A lone tryptophan sits on a helix near the end of the target, a Mg chelatase-related protein C-terminal domain-containing protein from Planococcaceae. The site around it mixes nonpolar side chains with lysines and arginines, and the binder is a helical miniprotein of 87 residues. All structures and binding outcomes here are computed, not measured.

Target sequence: MCSGQGAVIKARKIQRERYGANYTNGIVPIKLFEETTSFTIKQRKRVQDVSFAEKLSSRSAMKILRLAQTISDLNGEVEMSDQSVEEALQWKIKAAEVHQSLMR

Starting binder, the first running best: PSEEEKVEIGFRAVDAFVRYGLGIEEEEEFAELSEEEKEVIEDKVEEIGYIFVSEVFDRMGIEISDEEFNRVYSRVYAEWRRRARSQ

This is the structural model for those sequences.
Amino acid sequence: MCSGQGAVIKARKIQRERYGANYTNGIVPIKLFEETTSFTIKQRKRVQDVSFAEKLSSRSAMKILRLAQTISDLNGEVEMSDQSVEEALQWKIKAAEVHQSLMR
Amino acid sequence: PSEEEKVEIGFRAVDAFVRYGLGIEEEEEFAELSEEEKEVIEDKVEEIGYIFVSEVFDRMGIEISDEEFNRVYSRVYAEWRRRARSQ
Repeated sequence: MCSGQGAVIKARKIQRERYGANYTNGIVPIKLFEETTSFTIKQRKRVQDVSFAEKLSSRSAMKILRLAQTISDLNGEVEMSDQSVEEALQWKIKAAEVHQSLMR
Repeated sequence: PSEEEKVEIGFRAVDAFVRYGLGIEEEEEFAELSEEEKEVIEDKVEEIGYIFVSEVFDRMGIEISDEEFNRVYSRVYAEWRRRARSQ
């Protein structure tokens, strides 16, 4: 039998409520993602600026926004924090590092 | 690359995600976590790892549809979880 522990809020529960199906931020169709999530103008510009500087495709830039929403959901944020956006950008850097290591 | 090669690459990327990204460097570290802690890690691999590995594939120039990626990542996640839980 499992001993009871306080339940951690699951990002998946939040995402199910947002999308109304078994979607996650990573697999949800882009139209539904954009209709149900929101980022400030400054947050979108931040991602756009980094995406331009790093010459990212629009698909890759959108993944930053999907990551940010996932981090925000895991932290239980009511509004998208700038810190969740910055953490998403750090995951992007880590993906580049992992890519380099796989090429060796 | 074949679908089997994509799964292999994806598994290596998830392994790196867990070790470098989540700071779980050894299989014994995962094994020692409580069930609740394991579930948190698994949620991160399933949700953040999905997007992370998709980005690694893009950077490698691997052409893959969303449908094929979902199939590949489902296999990658299942294999990662199986190995992680077998310890």

## Trial 1: Phe17Leu

Phe17Leu, in the binder's first helix, gives a far poorer predicted binder and is dropped. Phenylalanine rests against target Trp91, and the smaller, nonaromatic leucine may cover that ring less well. The variant cannot be placed reliably on the target, so its contacts are unknown.

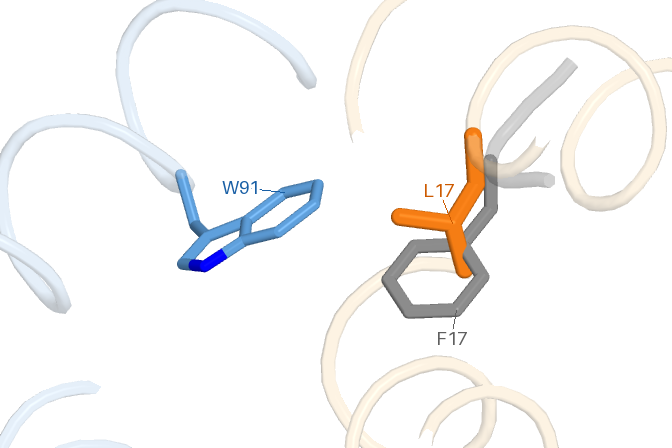
Phe17Leu beside target Trp91, with the old side chain gray, the new one orange and the target blue. In every panel, a dashed line is a polar contact in that particular model; the description keeps to bonds found in a majority of the models.

## Trial 2: Glu47Asp

Glu47Asp, in the third helix, leaves predicted binding about level, so glutamate stays. The shorter aspartate keeps the salt bridge to target Arg12 but no longer reaches Ala11, suggesting that this packing matters little.

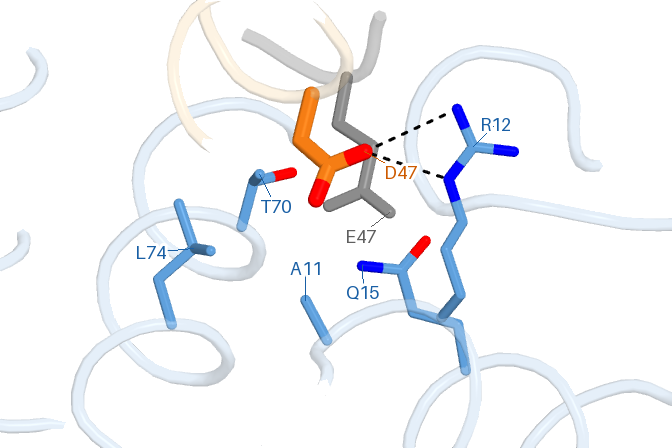
Glu47Asp with target Ala11, Arg12 and Gln15.

## Trial 3: Glu47Ile

Glu47Ile brings a large predicted loss and is discarded. Isoleucine meets target Thr70 but gives up Ala11 and the Arg12 salt bridge, while binder Asp43 loses its bridge to target Lys10. A branched hydrocarbon probably suits this partly polar spot poorly.

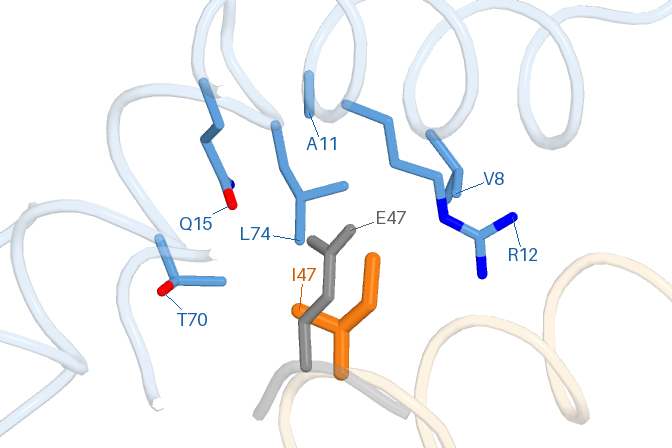
Glu47Ile with target Ala11, Arg12 and Thr70.

## Trial 4: Met60Asn

Met60Asn, late in the third helix, underperforms badly in silico, and methionine remains. Its flexible side chain lies against target His99, which a short, polar asparagine may be unable to match. No dependable model of the new complex is available to check this.

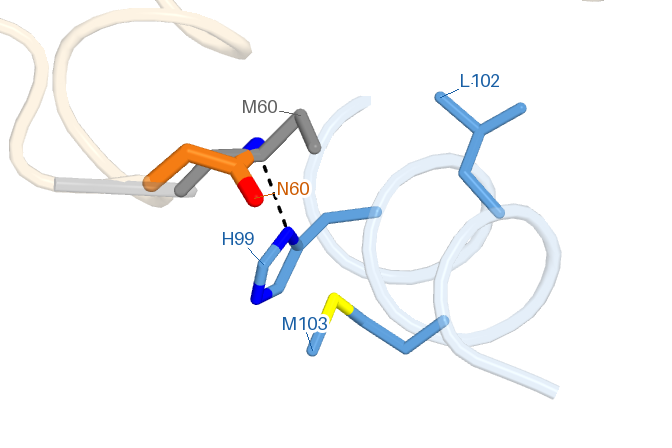
Met60Asn near target His99, Leu102 and Met103.

## Trial 5: Glu47Gln

Glu47Gln delivers a large predicted gain and becomes the running best. The salt bridge to target Arg12 goes, but glutamine lies along that arginine, touches Thr24 and Thr70, and hydrogen-bonds to Gln15. Unlike the carboxylates or isoleucine, its amide can both donate and accept hydrogen bonds, which may matter more here than charge.

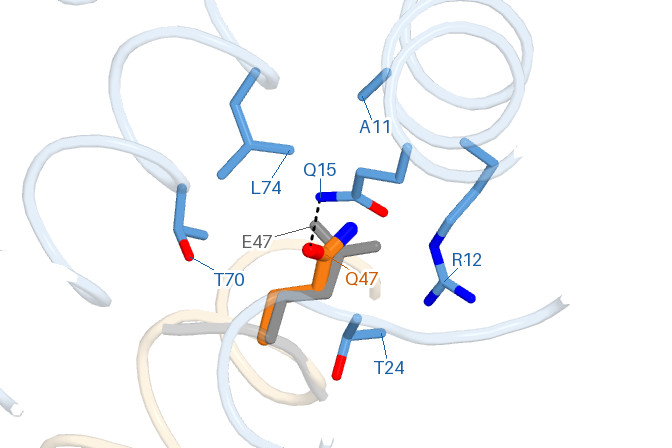
Glu47Gln among target Arg12, Gln15, Thr24 and Thr70.

## Trial 6: Glu55Met

Glu55Met, in the third helix, outperforms the running best in silico and is carried forward. Glutamate hydrogen-bonds to target Ser60, pairs with Lys92 and touches Ala95. Methionine instead nestles among target Lys63, Ile64, Leu67 and Lys92. Lysines have long hydrocarbon stems, so nonpolar packing plausibly repays the lost polar bonds.

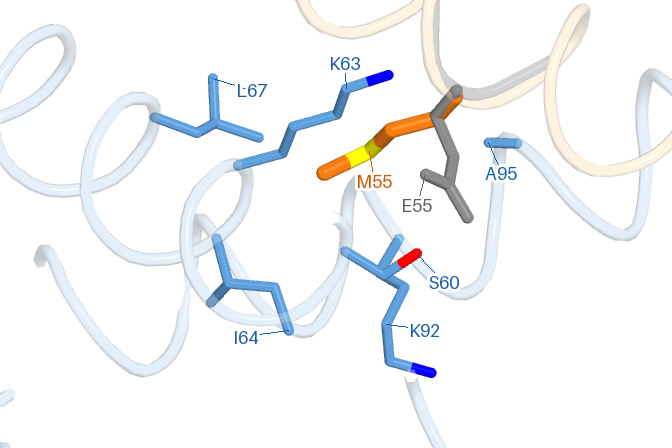
Glu55Met among target Ser60, Lys63, Ile64, Leu67 and Lys92.

## Trial 7: Phe52Asn

With Phe52Asn, also in the third helix, the predicted loss is large and the swap is rejected. Phenylalanine spans target Trp91, Lys94, Ala95 and Val98. Asparagine retains Ala95 and hydrogen-bonds to the Trp91 backbone, apparently too little to replace a broad nonpolar face.

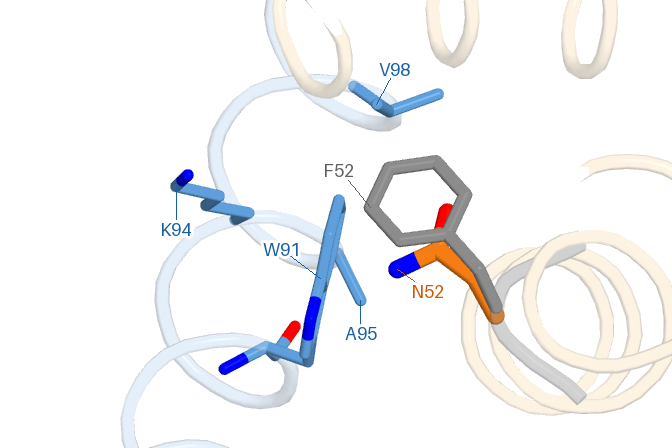
Phe52Asn with target Trp91, Lys94, Ala95 and Val98.

## Trial 8: Arg59Lys

Arg59Lys, in the binder's third helix, makes no clear predicted difference and is not kept. Both long, positive side chains lean on target Ala96 and His99, so arginine's particular head group seems dispensable.

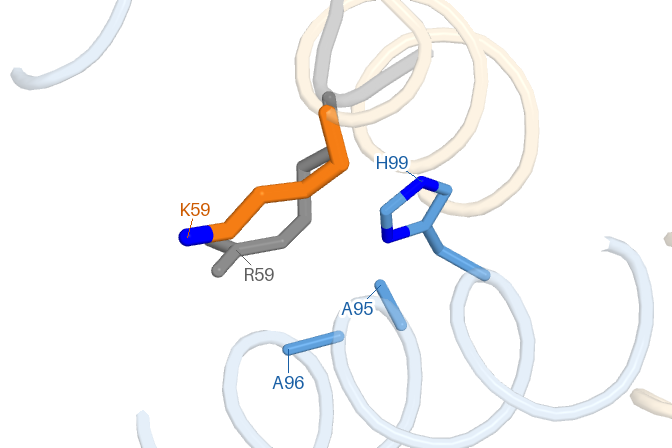
Arg59Lys beside target Ala95, Ala96 and His99.

## Trial 9: Val56Phe

Val56Phe yields a much poorer predicted binder, so the third helix keeps its valine. Valine sits against target Ala95 and His99, whereas the ring reaches Val98, His99 and Leu102. Neighbouring binder Met55 also loses target Ile64, hinting that the added bulk disturbs a close fit.

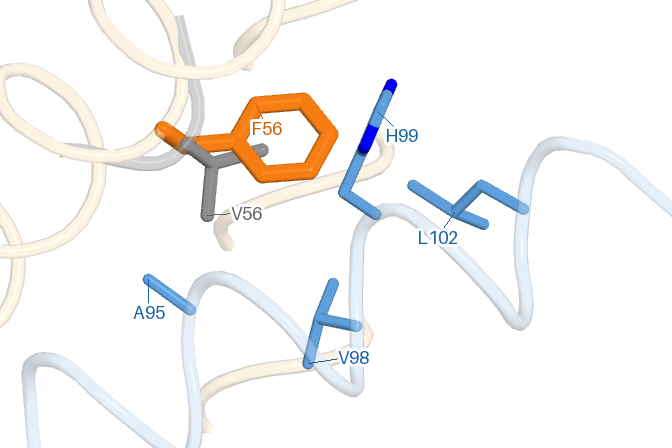
Val56Phe with target Ala95, Val98, His99 and Leu102.

## Trial 10: Glu36Tyr

Glu36Tyr, early in the third helix, roughly ties in silico and is set aside. Glutamate contacts target Ser3 and Gly4, while tyrosine only grazes Gln5. This loop at the interface's edge probably contributes little.

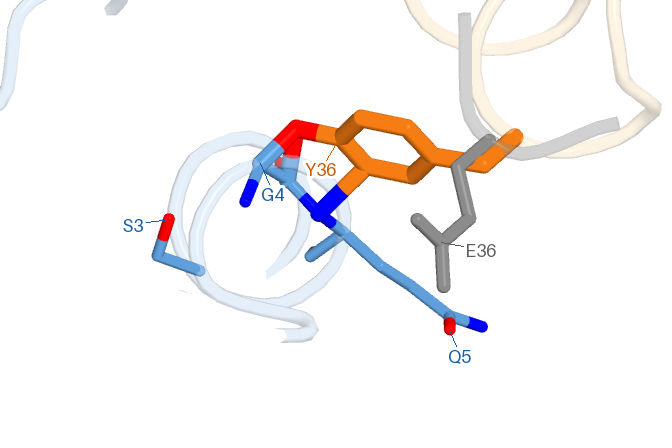
Glu36Tyr near target Ser3, Gly4 and Gln5.

## Trial 11: Gly21Tyr

Gly21Tyr, in the first helix, underperforms in silico and is dropped. Glycine scarcely reaches the target, whereas tyrosine contacts its Trp91, Lys94 and Val98 and hydrogen-bonds to Glu97. Those additions do not explain a loss. Binder Leu22 does come away from target Trp91, so making room for the ring may cost more than it returns.

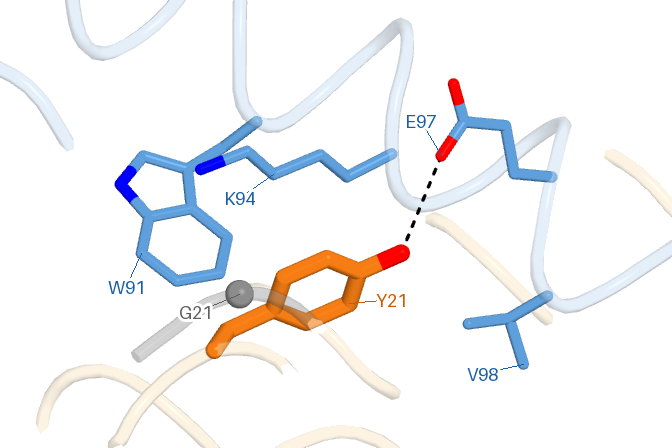
Gly21Tyr with target Trp91, Lys94, Glu97 and Val98.

## Trial 12: Val40Phe

Predicted binding is essentially unchanged by Val40Phe, in the third helix, and the running best stands. Valine only brushes target Gly4 and Val8, while phenylalanine settles against Ala7, Val8 and Leu74. Binder Glu39 loses target Gln5, but the contacts do not clearly explain why the extra packing brings no benefit.

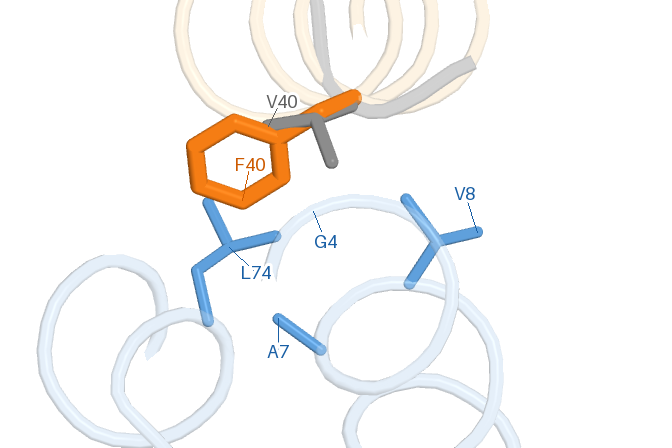
Val40Phe with target Gly4, Ala7, Val8 and Leu74.

## Trial 13: Phe52Leu

Phe52Leu causes a large predicted loss and is rejected. Leucine holds target Trp91 and Ala95 but misses Lys94 and Val98. Taken with the asparagine result, this suggests that being nonpolar is not enough, and that the ring's reach and flat shape count.

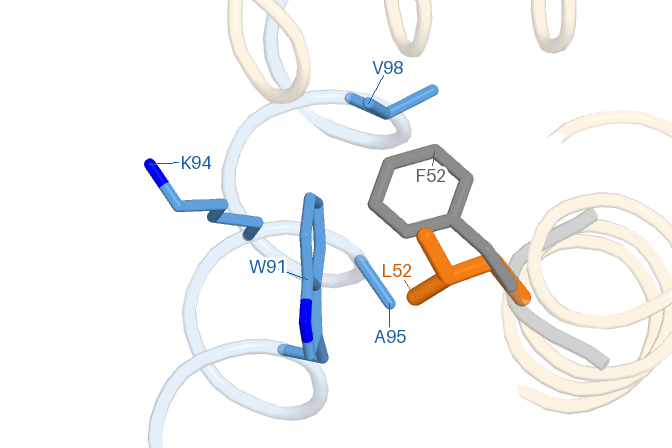
Phe52Leu with target Trp91, Lys94, Ala95 and Val98.

## Trial 14: Phe17His

Phe17His makes a poorer predicted binder, so phenylalanine stays. Both rings contact target Trp91, although binder Val56 now loses target His99. The setback is milder than with leucine in the earlier background, perhaps because histidine remains aromatic despite being smaller and more polar than phenylalanine.

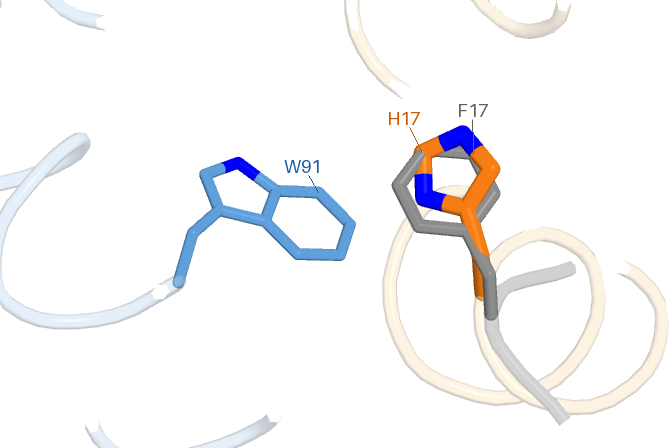
Phe17His beside target Trp91.

## Trial 15: Asp43Phe

Asp43Phe, in the third helix, is a predicted gain and joins the running best. Aspartate touches target Val8 and Leu74 and forms a salt bridge with target Arg12. Phenylalanine gives up the bridge but lies against all of these and Ala11, while binder Lys44 picks up target Leu74. Covering this largely nonpolar patch seems worth more than the charge pair.

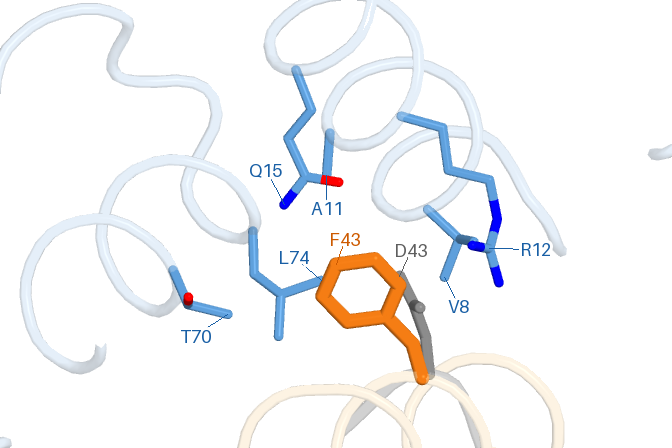
Asp43Phe among target Val8, Ala11, Arg12 and Leu74.

## Trial 16: Glu36Ile

Glu36Ile performs about as well as the running best in silico and is not adopted. Isoleucine keeps the contact with target Gly4 and adds Gln5, which binder Glu39 stops packing against. As with tyrosine, the position appears tolerant.

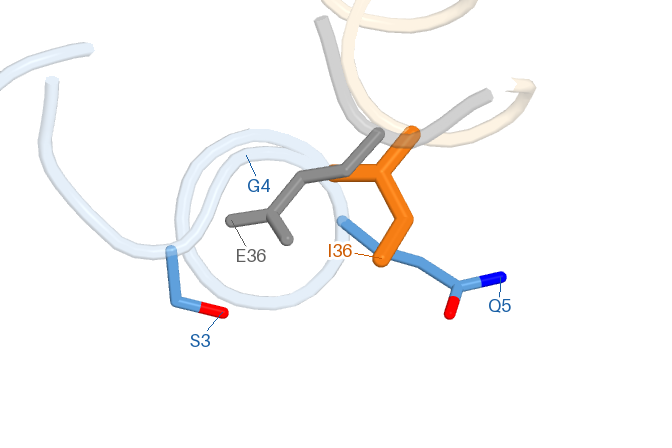
Glu36Ile near target Ser3, Gly4 and Gln5.

## The overall best

The best design combines Asp43Phe, Glu47Gln and Glu55Met, and is a far better predicted binder than the start.

Final sequence: PSEEEKVEIGFRAVDAFVRYGLGIEEEEEFAELSEEEKEVIEFKVEQIGYIFVSMVFDRMGIEISDEEFNRVYSRVYAEWRRRARSQ

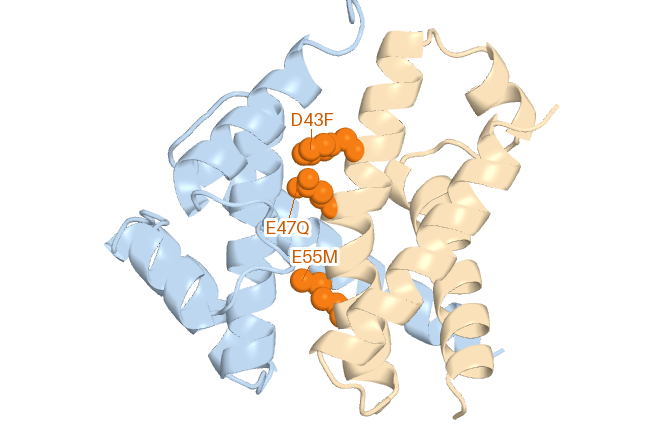
The final complex, with the target pale blue, the binder pale orange and the side chains from Asp43Phe, Glu47Gln and Glu55Met as orange spheres.

## What this target wants

The predictions favor phenylalanine at binder positions 17 and 52, against target Trp91, and at 43, over target Val8 and Leu74. They favor methionine at 55, among target Ile64 and the lysine stems, and at 60, beside target His99. At 47 they prefer a neutral amide that can hydrogen-bond to target Gln15.

Binder positions 36, 40 and 59 tolerate the swaps tried. The predictions argue against shrinking the rings at 17 and 52, placing isoleucine at 47 or asparagine at 60, and replacing the small Gly21 or Val56 with a bulky aromatic side chain.